Student: The target is a 4'-phosphopantetheinyl transferase from Psychromonas, with this sequence: MFVHHTASKLTLNNNDLHVWLIEPAKVSDSKLLNALKSLLSQTEIEKTQRYRLAKAKHTALITRAFARTVLSQYADVPAQKWLFNIGAHGKPEIDSPPLPLSFNLSHNDDLIICAVCLDKNIGCDIESLSRKISIKAIAQRYFSAIEFDALMALPPAQQRRRFFEYWTLKEAFVKATGMGISQGLESFNFTIGKAKKDQFNDNIQLNFSLSCSEQDSQDWVSYLVYPDQQHCIALCVKANNINKPLPNKAVLNVQLFDGLDLLSCY

The starting binder is this nanobody: QLQLVESGGGLVQAGGSLRLSCTASGSVAEYGWFRQGPGKEREFVAVIEVFRGRRYYVDSVKGRFTISRDNAKNTLYLQMNSLKSEDTAVYYCAAKKSDRTMVRYWGKGTRVTVSS

The predicted pose of the binder on its target:
């Protein structure tokens, strides 16, 4: 599943989904950090400086430099030359890309992820499985009835992990649509089946309330990925073009990339 | 095969009220109302979940329309108050038998005309 960085430009095929990961704490060399700052736009630099904590400033810098560098693996555009628009919900989108690249970012305290594909709506989310929150209260308020009942039916020892699986999937879905929150998180439901492989689950069904349009409900695929024992990554993808739907039995080719080598070349 | 039969449509003056009914021939997990106005695509109006009672309305009808049901009669209602000319449409009942399916069942529709 994991692929190491190469020196040459990567090719994305129509069914490829590439997920780049990096630990921002491992990017600490001051010369490297200065080089990475030079990749950012003035607006991005200003946004990183608004964080109060040094750790948050560091993560913000790495996140933006990483995204730019990842995108440059797929096109002959220098990392500093990418232009972005901000969507209505704060989702960055590439301005006038040379090919139909789609991407989404997520991070927590430990990891940054950048998911990339061609010509699709994509959302990703990463959560720590040990994060301390009130899982029952949040699930009761925001999950669909079928998800909440399924969660509560599990033995208590399994409920925390399953909660974060639902939560990251729902967050990834909302990010992929850019507008899902207006209909509420309870208007759709995930059914999480048994994984066929360790660290990767493609046995996930997504269903929608009548309140969701049939057009918006079609051609979704969803994945759960566990890069380690501490984290859960969700990916949700929908075709942008109604004339090119995802095949019913086709699975996207999901590949994970270690991003440290990518940034170390600066 | 789930069947849905609507009734209650008709002609009404702006500001008036109507109540639509939809009777289902079997068990449903979720019911809804949709409408299709002249020259427009069919659009969502309101939904109610059977078990949890969750209700959701399109913004243009909030405060004016109320969705409800009678479990004993297996019947869905849409109370429409303060009707506007924009509410003129054929109204369709829709249902799902399970939350785990994408299959939607549709009634034949009932016409509502709102005159100024």

Where does it sit?

Tutor: The site centres on the target's strand Q205 to F208 and the loop after it, S209 to S213. Around these lie helical residues, including A145, I146, D149, E186 and E214, and a strand carrying N189 and T191. Numbering is sequential along each chain and follows no antibody scheme. The structures and binding outcomes are all computed, with nothing measured.

Student: Let's compare each design with the best so far, the parent. What does the binder mutation R52Y do?

Tutor: It is predicted to diminish binding. R52, in the binder's CDR2 loop, rests against target A145 and forms a salt bridge with D149. With tyrosine there is no reliable pose. Losing the positive charge beside an acidic patch is a plausible cause.

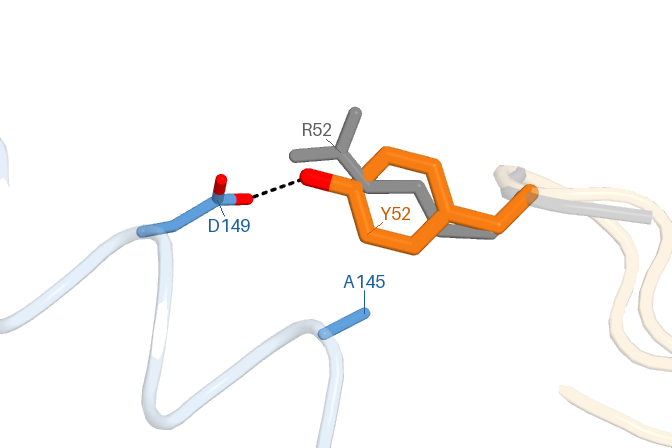
R52Y is shown with target A145 and D149, the old side chain gray, the new one orange and the target residues blue. Throughout, dashed lines are the polar contacts of just the one model drawn; a bond that most other predictions lack is treated as absent in the text.

Student: What about R104M, in CDR3?

Tutor: Predicted binding diminishes sharply. Binder R104 hydrogen-bonds to the backbone of target S209 and C212 and lies against L210 and E214. Methionine is also long, but its side chain cannot donate those bonds, which may be why this design cannot be placed with confidence.

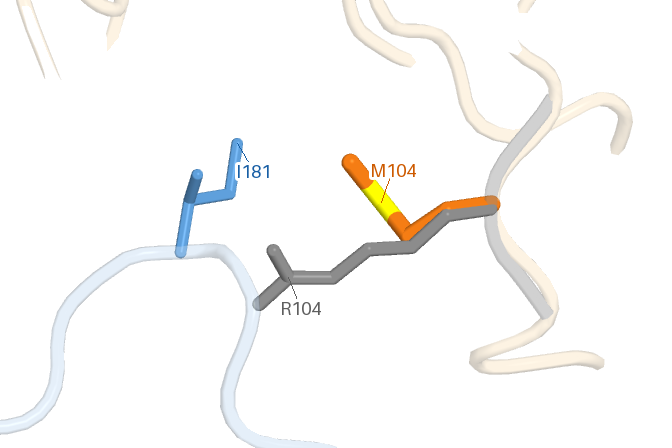
R104M is shown near target I181, with the parent overlaid on the new pose.

Student: And Y56D+R100Y?

Tutor: The pair is expected to diminish binding. In the parent, Y56, beside CDR2, only grazes target S182, Q183 and S211. R100, in CDR3, contacts target I146, hydrogen-bonds to T191 and uses its backbone to bond to Q205. The new pose is uncertain, and neither mutation can be singled out.

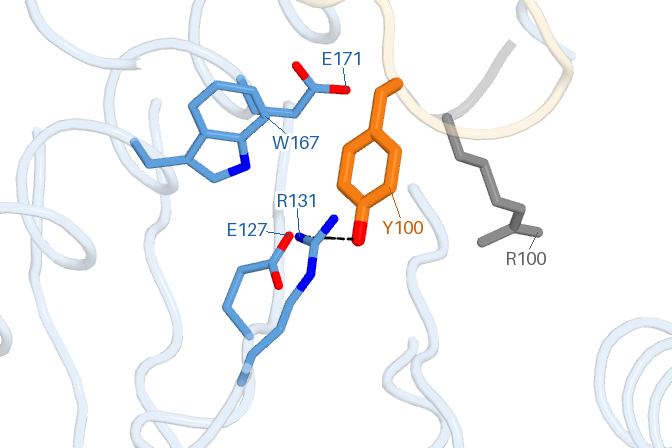
R100Y is shown near target E127, R131, W167 and E171, with the parent overlaid on the new pose.

Student: How does D99L+R100A fare?

Tutor: It is predicted to boost binding and becomes the parent. Binder D99 offers only a backbone hydrogen bond to target N189; leucine keeps that and adds packing against I146. A100 gives up arginine's contacts with target I146 and T191 but retains the backbone bond to Q205. A nonpolar leucine probably suits that isoleucine, though the gain belongs to the pair.

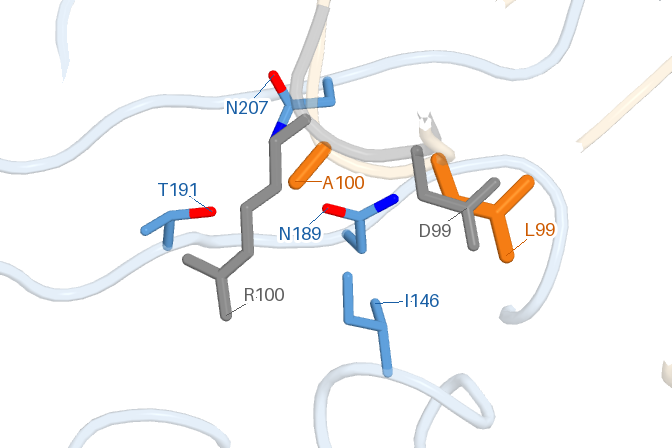
D99L+R100A is shown with target I146, N189, T191 and N207.

Student: What happens with R54F+K96A?

Tutor: Modelled binding is greatly diminished. Binder R54 leans on target E186 and hydrogen-bonds to S209, while K96, in CDR3, bonds to the backbone of target F208 and contacts L210. Both mutations remove a positive charge and a hydrogen-bond donor, so either could account for the lack of a dependable pose.

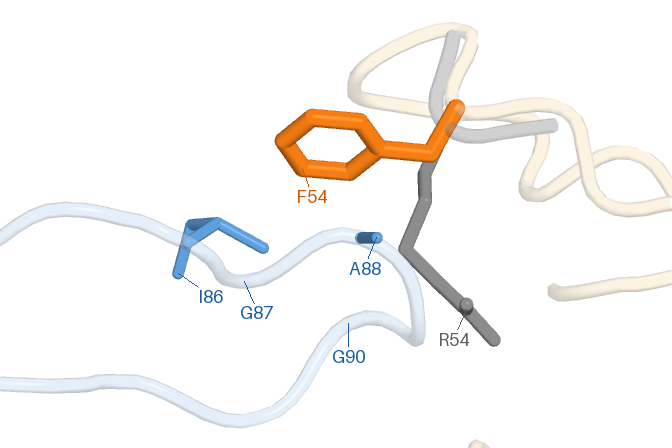
R54F is shown near target I86, G87, A88 and G90, with the parent overlaid on the new pose.

Student: And K96M alone?

Tutor: That too is predicted to diminish binding greatly, with no trustworthy pose. Methionine resembles the lysine stem that meets target L210, but lacks the amino group that bonds to the F208 backbone. This suggests that the charged tip matters and greasy bulk cannot replace it.

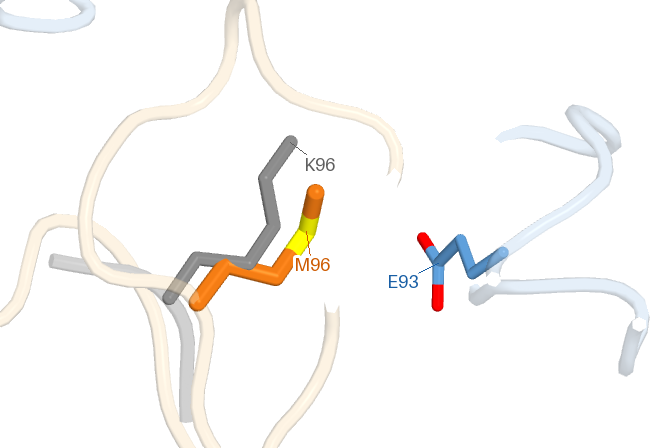
K96M is shown near target E93, with the parent overlaid on the new pose.

Student: What does Y31E+F51K do?

Tutor: It boosts predicted binding, and both mutations carry forward. Binder F51, in CDR2, has no consistent partner, whereas K51 forms a salt bridge with target D149. Position 31, in CDR1, just brushes target L210 as either tyrosine or glutamate. The new charge pair is the likelier explanation, although no design tests it alone.

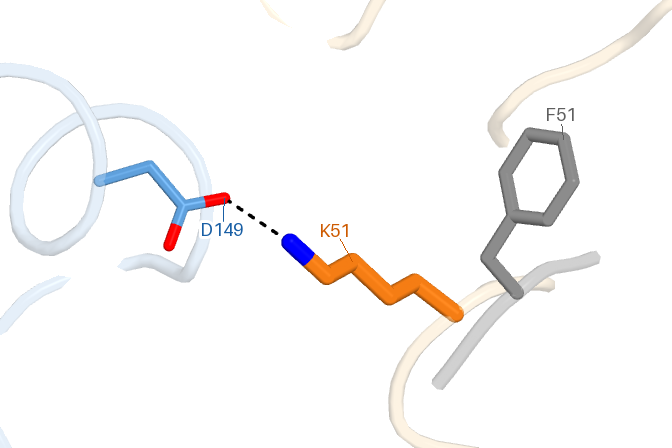
F51K is shown with target D149.

Student: How about E30D+T101P?

Tutor: The prediction is severely diminished binding. Binder E30 nestles against target S209 and L210, hydrogen-bonding to the serine and to the leucine's backbone, while binder T101 skims N207. The new design has no convincing pose. Aspartate may be too short for those bonds, and proline restricts the backbone and removes its NH, so either or both could be responsible.

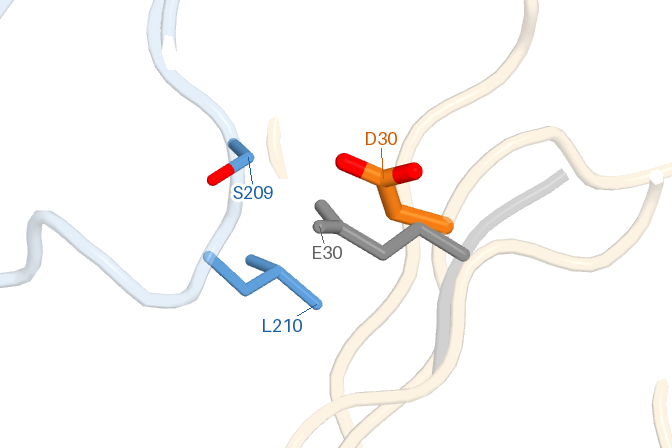
E30D is shown with target S209 and L210.

Student: What comes of M102N?

Tutor: This mutation is predicted to boost binding, giving a new parent. Binder M102 makes only glancing contact with target L206, N207 and S217. Asparagine hydrogen-bonds to the backbone of L206 and F208. Its amide can both donate and accept, which seems well matched to exposed backbone on a strand. Nearby, binder T101 gains a backbone bond to target N207, and binder R104 gains packing against E214.

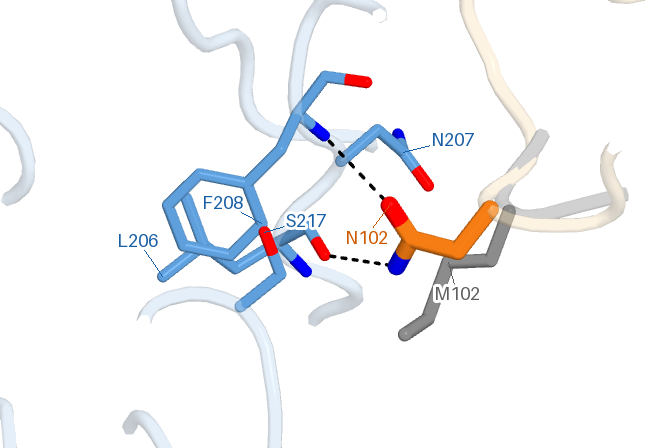
M102N is shown with target L206, N207, F208 and S217.

Student: And L99W?

Tutor: Binding is expected to diminish steeply. Like leucine, tryptophan meets target I146, and it also reaches S209, but its backbone bond goes to N207 instead of N189. Elsewhere, binder K51 loses its salt bridge to D149, and binder A94 loses contact with L210. The large ring apparently fits only by disturbing the rest of the interface.

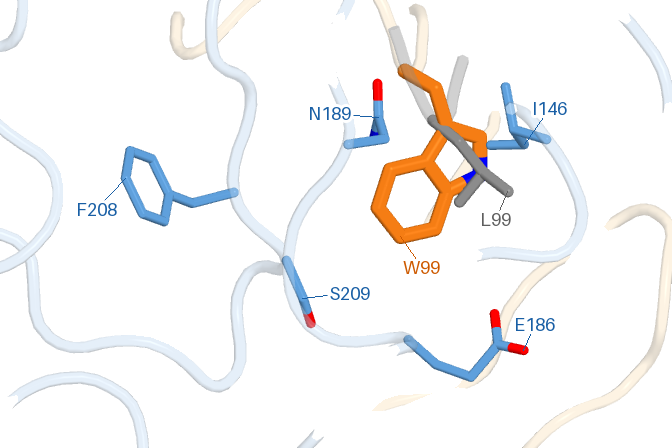
L99W is shown with target I146, E186, N189, F208 and S209.

Student: What about E31M?

Tutor: Predicted binding is essentially unchanged, so the parent stays. Glutamate and methionine both just brush target L210. With so little contact, the choice between a charged and a nonpolar side chain seems to matter little.

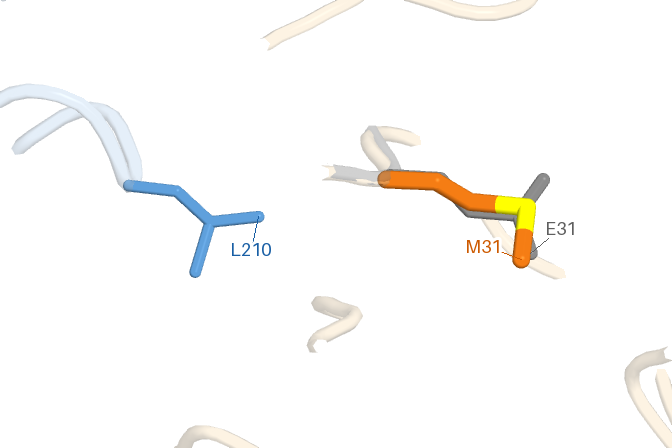
E31M is shown with target L210.

Student: How does Y56F compare?

Tutor: It leaves modelled binding about level and is not kept. Binder Y56 sits against target S211; phenylalanine does likewise and also meets Q183. The tyrosine hydroxyl appears dispensable, and the added contact brings no evident gain.

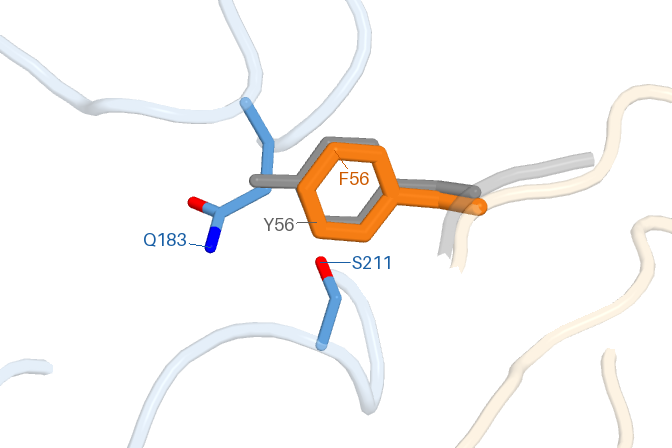
Y56F is shown with target Q183 and S211.

Student: And Y56H+A94N?

Tutor: Together they are predicted to diminish binding substantially. H56 scarcely reaches target S211, while N94, at the base of CDR3, contacts L210 as alanine does. The pose shifts, separating binder F34 from target L210 and breaking the K51 salt bridge to D149. Binder E49 also leaves the like-charged target E186, evidently without making up the loss. A larger, polar residue beside L210 may cause the shift, but the histidine could contribute too.

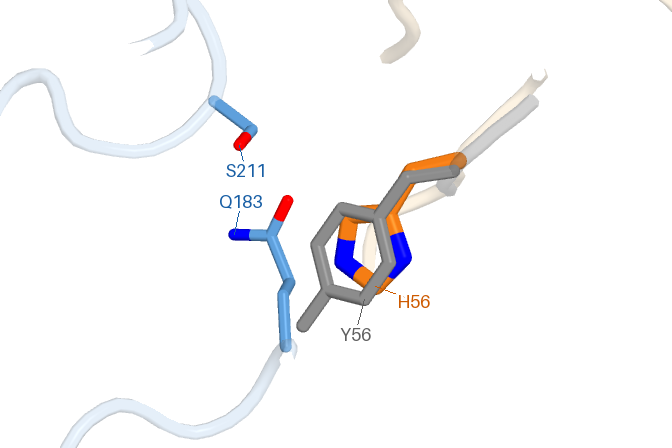
Y56H is shown with target Q183 and S211.

Student: What does R54S+R104V give?

Tutor: Diminished binding is the prediction. S54 loses arginine's contact with target E186. V104 still touches target L210, but drops the E214 contact and the bonds to the S209 and C212 backbone. Binder E49 again moves away from E186. The result fits a role for arginine's hydrogen bonds at 104, though the contacts don't explain why the loss is milder than with R104M, which has a different parent.

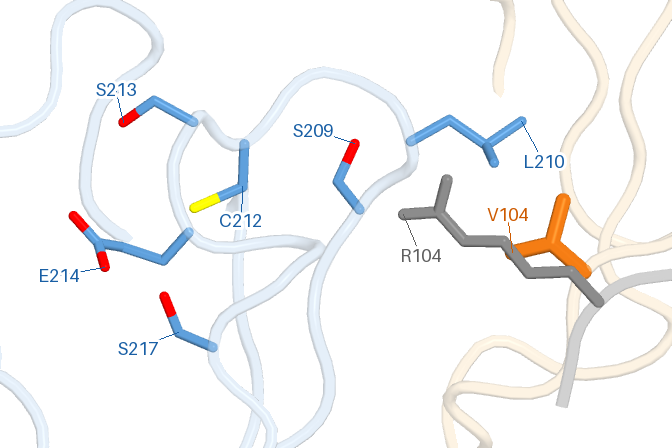
R104V is shown with target S209, L210, C212, S213, E214 and S217.

Student: What about E30I+R54G?

Tutor: It is predicted to diminish binding by a wide margin. Binder E30's bonds to target S209 and L210 disappear, as does R54's contact with target E186. Neither replacement finds a steady partner, and the nanobody adopts a different pose. Isoleucine's side chain cannot hydrogen-bond and glycine adds flexibility, so both may play a part.

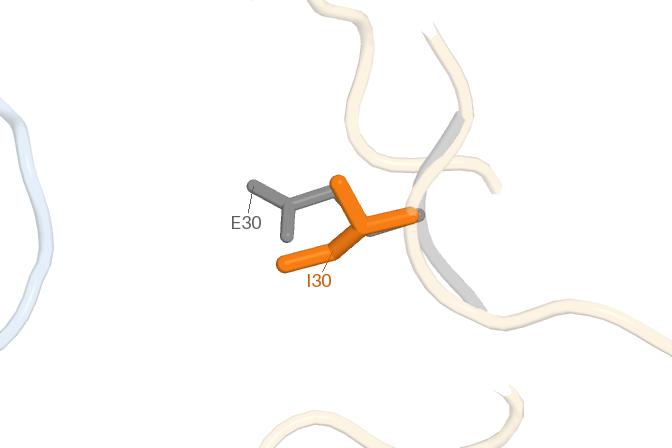
E30I is shown with the parent overlaid on the new pose.

Student: Which design is best overall?

Tutor: The one carrying Y31E+F51K+D99L+R100A+M102N. These mutations are predicted to boost binding greatly over the start, and the interface is modelled with confidence. Its sequence is: QLQLVESGGGLVQAGGSLRLSCTASGSVAEEGWFRQGPGKEREFVAVIEVKRGRRYYVDSVKGRFTISRDNAKNTLYLQMNSLKSEDTAVYYCAAKKSLATNVRYWGKGTRVTVSS

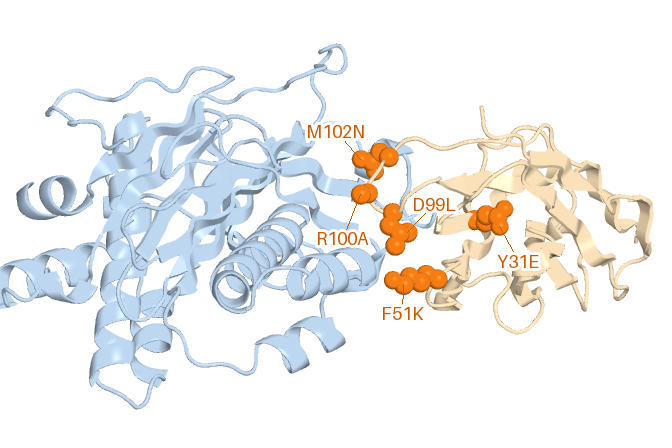
The whole final complex is shown with the target pale blue, the binder pale orange and side chains that differ from the start as orange spheres.

Student: So what does this target want from a binder?

Tutor: The predictions favor surrounding target L210 with nonpolar surface while hydrogen-bonding to the backbone around it. Binder F34, F44, V47 and A94 supply packing. E30, K96, N102 and R104 supply the bonds, with single mutations supporting lysine at 96, a short amide at 102 and arginine at 104. Methionine is less favored at all three.

The binder's backbone at 99 to 101 bonds to target N189, Q205 and N207, and a medium-sized hydrophobic residue at 99, alongside alanine at 100, suits target I146. Positive side chains appear to suit the acidic patch: binder K51 pairs with D149, while R52 now pairs with E186, which R54 also contacts. Binder position 31 accepts glutamate or methionine, and 56 tyrosine or phenylalanine.

The predictions disfavor a bulky ring at 99, tyrosine at 52 and removing the polar tips that reach the target's backbone. On the less certain evidence of paired mutations, they also discourage replacing E30 or R54, putting proline at 101, or placing a larger polar residue at 94.